A minibinder against a methyltransferase domain protein from Eisenbergiella

The starting design is a 65-residue minibinder that rests its first helix and part of its own sheet against the strands of its target, a methyltransferase type 11 domain-containing protein from Eisenbergiella.

Target sequence: MNLNKVYDFSTMIYCDYGALSTTDRQTVMKNIYHHLKPGGKLLLDVFSMAKYNSFQEKQTWELCRNGGFWREGEYAALYGCYKYLDNVTLEQISVIYDSEITNYYLWNTCFTKGALTKEANDAGFKVCEVYGDVAGCPYNESNFTIAILLEK

Starting design: MELILVFERPDGSYYEVIFYNDPNAAKEALRLLKEAEKEGWKVRFFGPRTSPRYERWRRILRRRR

The binder's first helix runs from the target loop at D98 and S99 across to target W61 and L63. Its first strand puts L3 against target L78, I96 and I101, while its third makes backbone hydrogen bonds through F46 to target Q59 and Y82. All structures and binding changes here are computed, and none has been checked by measurement. Each mutant is compared with the reference, the best design so far.

We begin with R53A, in the binder's second helix, where the arginine forms a salt bridge with target E57. With this substitution, the binder is predicted to bind about as before. The alanine rests on target Y82, and binder R56 takes over the bridge, which may cover the loss.

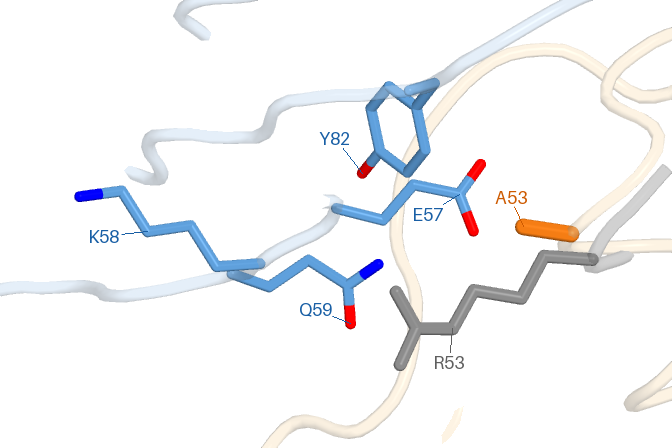
R53A near target E57, Q59 and Y82, with the old side chain gray, the new one orange and target residues blue. Each close-up shows one of several predicted models, with close polar atoms joined by dashes; the description keeps to bonds found in a majority of the models.

N21S changes a loop asparagine that touches target I101 and hydrogen-bonds to its backbone. I'd call it neutral for predicted binding. The serine makes no lasting contact, so that bond seems dispensable.

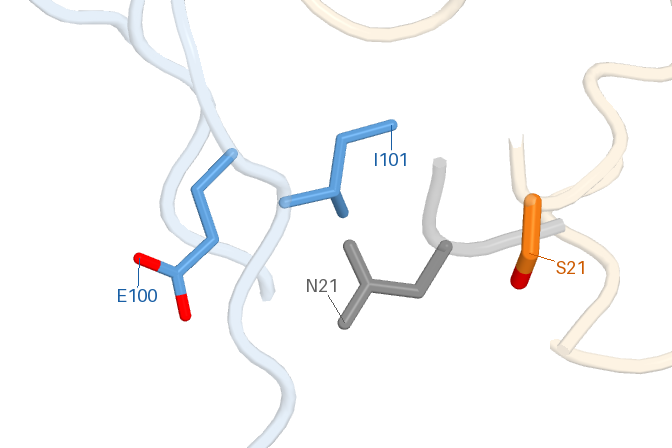
N21S beside target E100 and I101.

R44F replaces a third-strand arginine that only grazes target Q59. As far as modelled binding goes, it makes little difference. The phenylalanine is just as peripheral, with apparently nothing to bury its ring against.

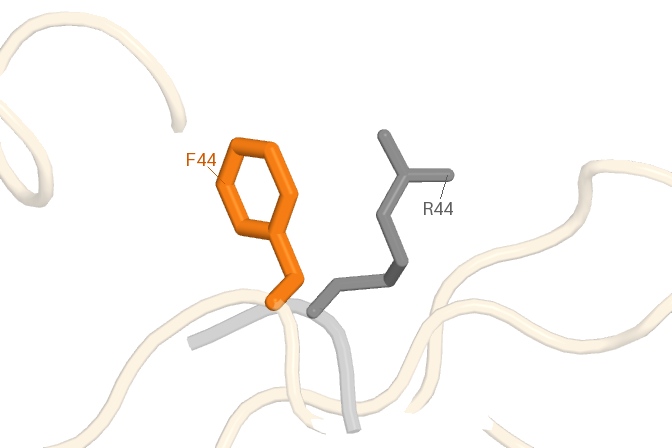
R44F, with no target residue close enough to draw.

A29M+L33Q alters the first helix, where A29 sits on target I96 and L33 on target W61 and L78. Here's what the pair does: it sharply lowers predicted affinity. No reliable pose emerges. Methionine may crowd a tight spot, or glutamine may be too polar for this greasy patch; the two can't be separated.

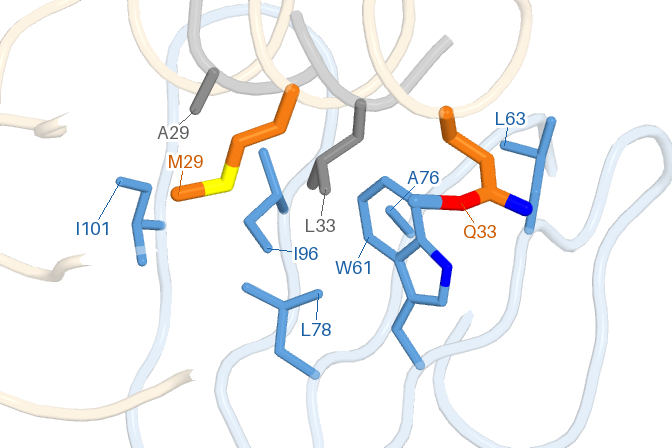
A29M+L33Q among target W61, L78 and I96.

R44T returns to the arginine at the fringe of target Q59. Once it is in place, expected binding stays about the same. Threonine also just brushes Q59, and such varied side chains being tolerated suggests the target asks little of this position.

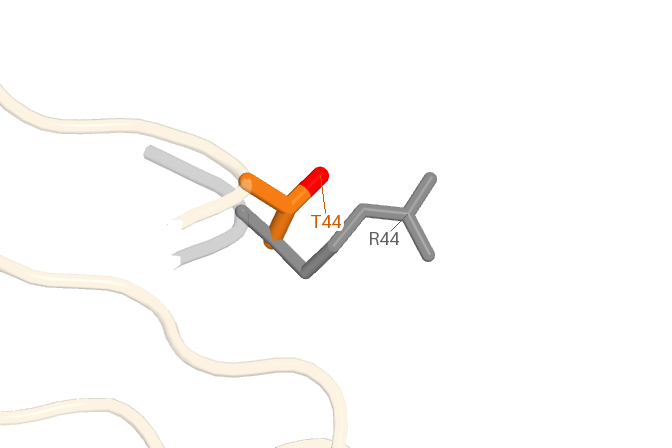
R44T, with no target residue within drawing range.

A26V+F46M changes an alanine against target S99, E100 and I101, and the phenylalanine lying across target Q59, T60, L78, Y79 and G80. I'd call this a loss for predicted binding. The complex can't be modelled with confidence. Valine's extra bulk or the missing flat ring could be responsible.

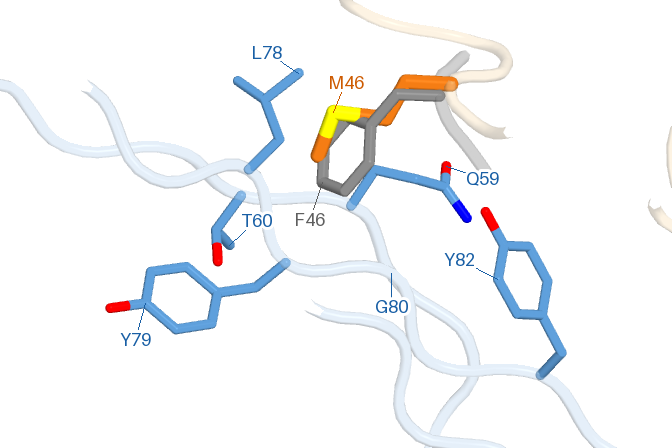
F46M, from A26V+F46M, near target Q59, L78, Y79 and G80.

L30I swaps a first-helix leucine resting on target Y75 for its isomer. For computed binding, it is neutral. Isoleucine leans on target I96 instead, probably trading one hydrophobic contact for a comparable one.

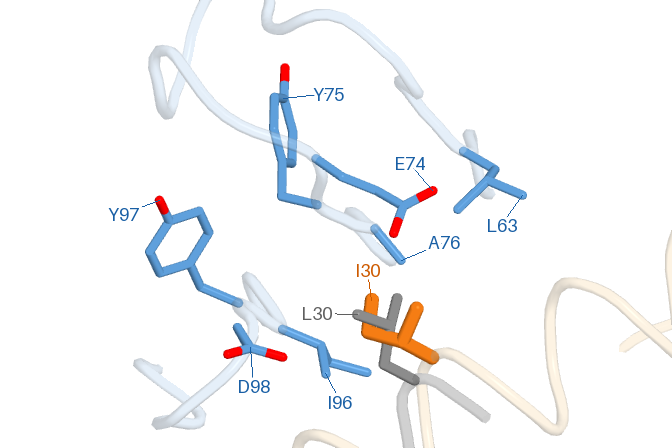
L30I near target Y75 and I96.

K34R+R53N involves a lysine that touches target L63 and pairs with target E74, and the arginine bridging to target E57. Together they leave predicted affinity essentially unchanged. R34 keeps the E74 bridge, though close to the like charge of target R65, and N53 hardly reaches E57. Again, a bridge from position 53 looks optional.

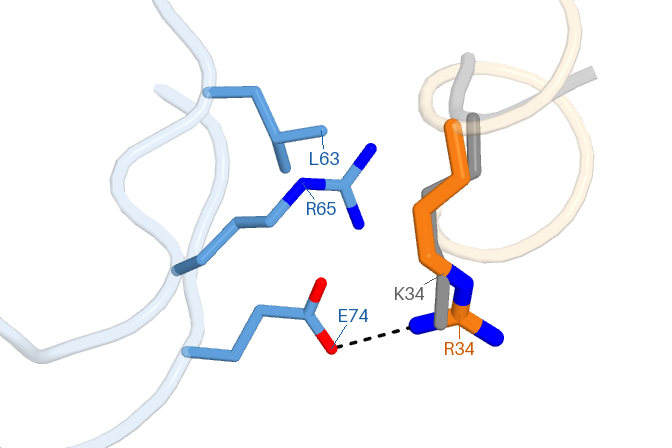
K34R, from K34R+R53N, with target L63, R65 and E74.

M1Y+L3A changes the terminal methionine on target Y105 and the leucine among target L78, I96 and I101. With both adopted, the binder is predicted to bind more loosely. There is no dependable pose. I suspect alanine leaves a hydrophobic cavity, but the tyrosine could contribute too.

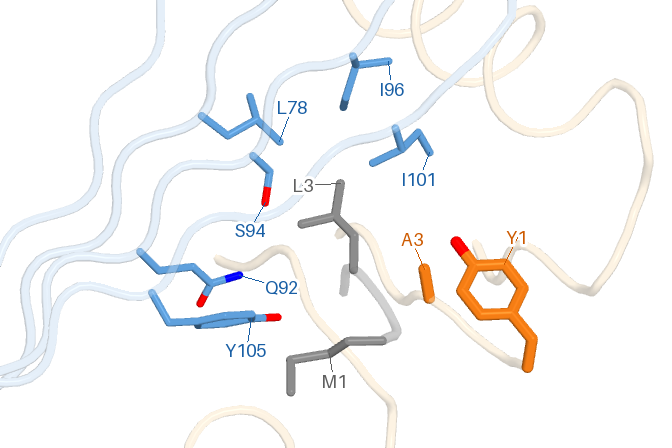
M1Y+L3A near target L78, I96, I101 and Y105.

E37M replaces a first-helix glutamate that lies against target L63 and forms a salt bridge with target R65. I'd call it a draw for modelled binding. Methionine settles on target W61, and that nonpolar contact may offset the lost charge pair.

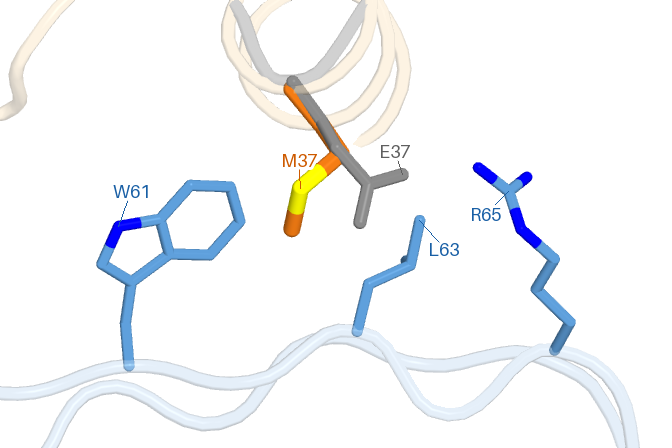
E37M with target W61, L63 and R65.

F19Y adds a hydroxyl to a second-strand ring that just skims target I101. For predicted binding, it is beneficial, and this mutant becomes the reference. The tyrosine holds no steady target contact, and binder M1 leaves target Y105, so the contacts don't explain the gain.

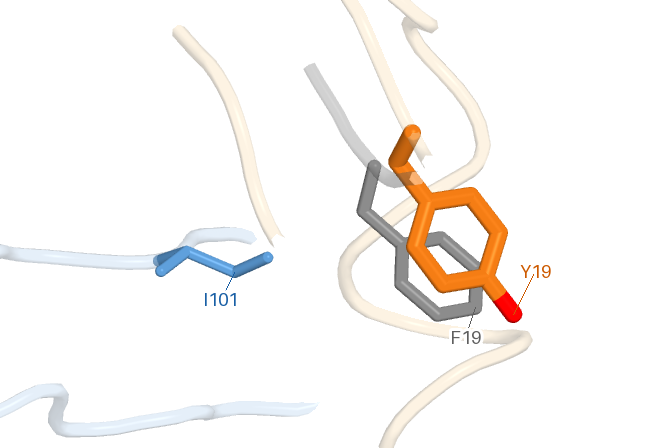
F19Y beside target I101.

R53Y puts a ring where arginine lies against and pairs with target E57. The effect is a steep fall in computed affinity. The tyrosine sits on target Y82 and Y84, while binder F46 loses its backbone bonds to target Q59 and Y82. Since alanine and asparagine were tolerated earlier, the likely problem is a bulky ring disturbing the strand pairing.

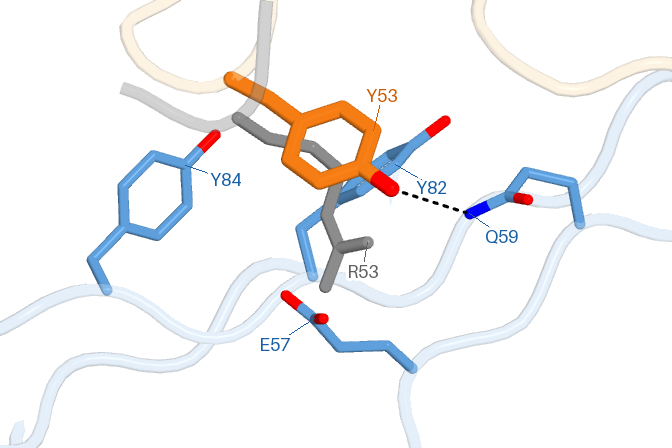
R53Y near target E57, Y82 and Y84, with the old binder laid onto the new pose.

G47S changes the glycine just after the third strand, in faint contact with target Y82 and Q92. Once it is adopted, the binder is predicted to bind more tightly, so G47S joins F19Y in the reference. The serine hydrogen-bonds to target Q92 and Y105. The pose also shifts: binder E2 gains a backbone bond to target N103, and binder F46 loses its bond to target Q59. The hydroxyl plausibly anchors this new arrangement.

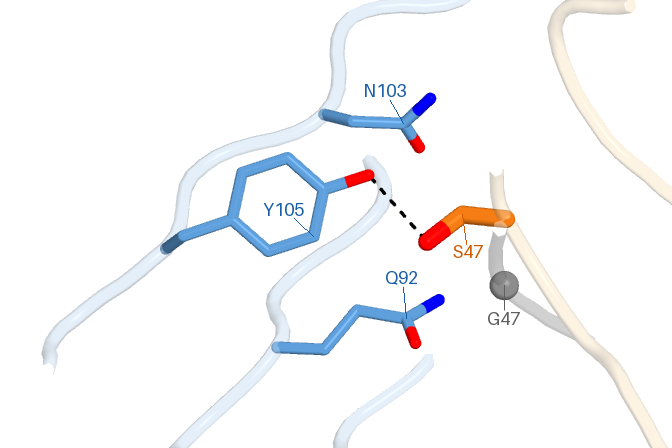
G47S with target Q92, N103 and Y105, the old binder overlaid on the new pose.

R49M replaces a loop arginine that rests on target Y105. I'd call it a heavy loss for predicted binding. Methionine finds no stable partner, and the bond from binder E2 to target N103 disappears. A positive tip, which can interact favorably with aromatic rings, may help hold this loop in place.

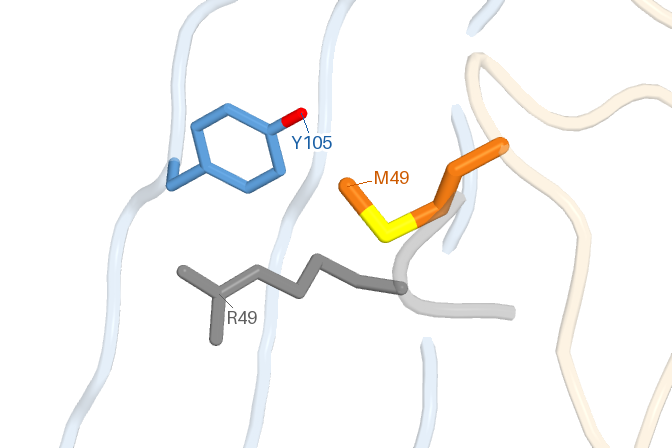
R49M near target Y105, with the old binder superposed on the new pose.

F46L shrinks a residue that, in the current pose, only brushes target Q92. As far as modelled binding goes, it is strongly detrimental. Leucine has no steady target contact, while binder E2 lets go of target N103 and binder L3 of target I96 and I101. The old contact is too slight to explain this; perhaps the ring supports the binder's own fold.

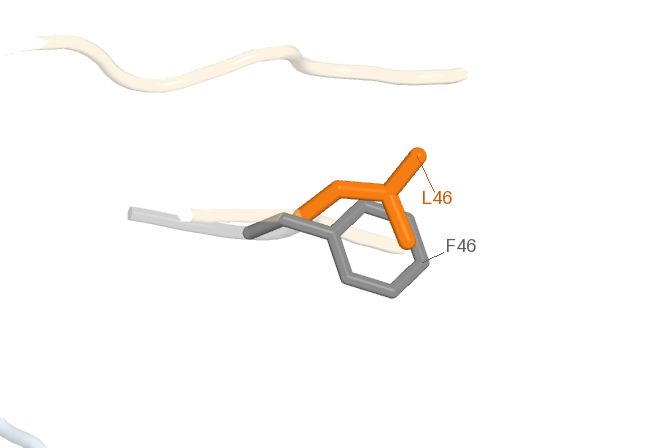
F46L, with no target residue near enough to show.

R49K+L61M changes the arginine on target Y105 and a second-helix leucine with no regular target contact. Here's what the pair does: it raises predicted affinity, and both substitutions enter the reference. K49 lies against target Y105 and W107 and makes a backbone hydrogen bond to Y105, while M61 stays off the interface. That fits a preference for positive charge beside these rings, although neither substitution is tested alone.

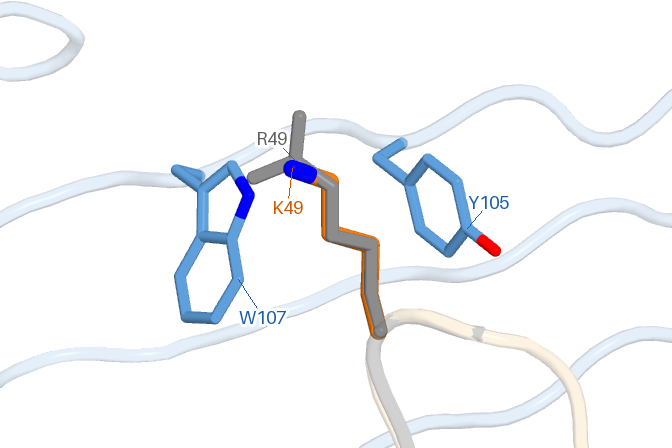
R49K, from R49K+L61M, with target Y105 and W107.

F45M alters the phenylalanine that now covers target Q59, L78, Y79, G80 and Q92 and makes a backbone bond to Q59. This is much the site binder F46 first occupied, as though the strand has slid by one residue. With the substitution, the binder is expected to bind far more loosely. Methionine keeps the backbone bond but no longer packs against Q59 or G80, and binder T50 loses its hydrogen bond to target Q92. A flexible chain probably can't cover this surface as a flat ring does.

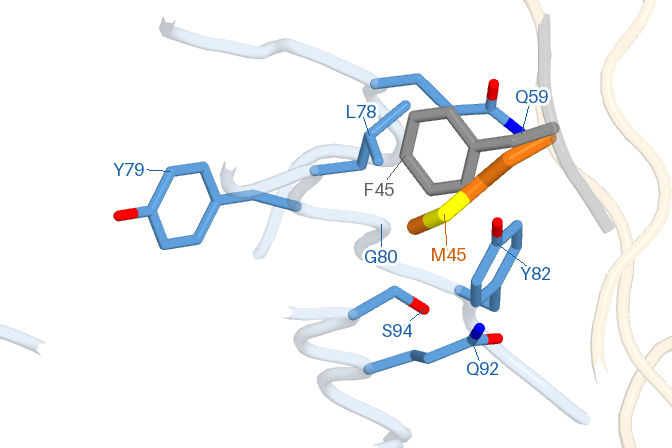
F45M among target Q59, L78, Y79, G80 and Q92.

The best design is F19Y+G47S+R49K+L61M. It is predicted to bind far better than the start, and its interface is modelled with confidence.

Final design: MELILVFERPDGSYYEVIYYNDPNAAKEALRLLKEAEKEGWKVRFFSPKTSPRYERWRRIMRRRR

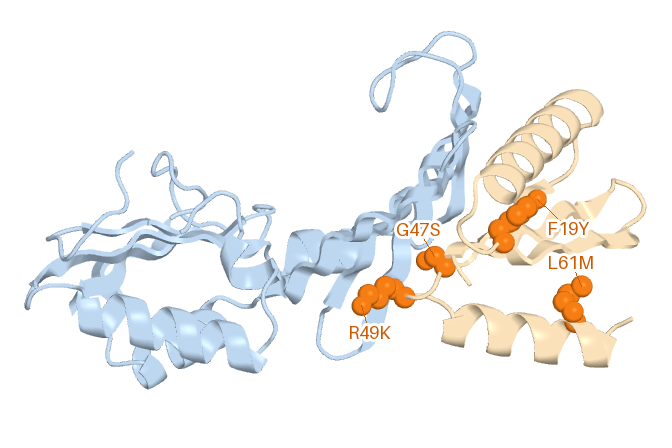
The final complex, target pale blue and binder pale orange, with side chains that differ from the start as orange spheres.

For this target, the predictions favor hydrophobic cover over W61, L78, I96 and I101. The binder supplies it through L3 and L33, with small alanines at 26 and 29 alongside, though the evidence for these comes from paired substitutions. They also favor a phenylalanine at binder 45 over target G80, held by a backbone bond to target Q59, and another at 46. The following loop does best with serine at 47, bonding to target Q92 and Y105, and a long, positive side chain at 49 against target Y105 and W107. Tyrosine is preferred at binder 19, which touches target I101 in the final model, for reasons that remain unclear.

Binder positions 21, 30, 34, 37 and 44 accept the substitutions tried, at least in the starting pose, and the salt bridges to target E57 and R65 appear replaceable. The predictions argue against aliphatic replacements at binder 45 or 46, methionine at 49, a bulky ring at 53, and combinations that shrink L3 or make L33 polar.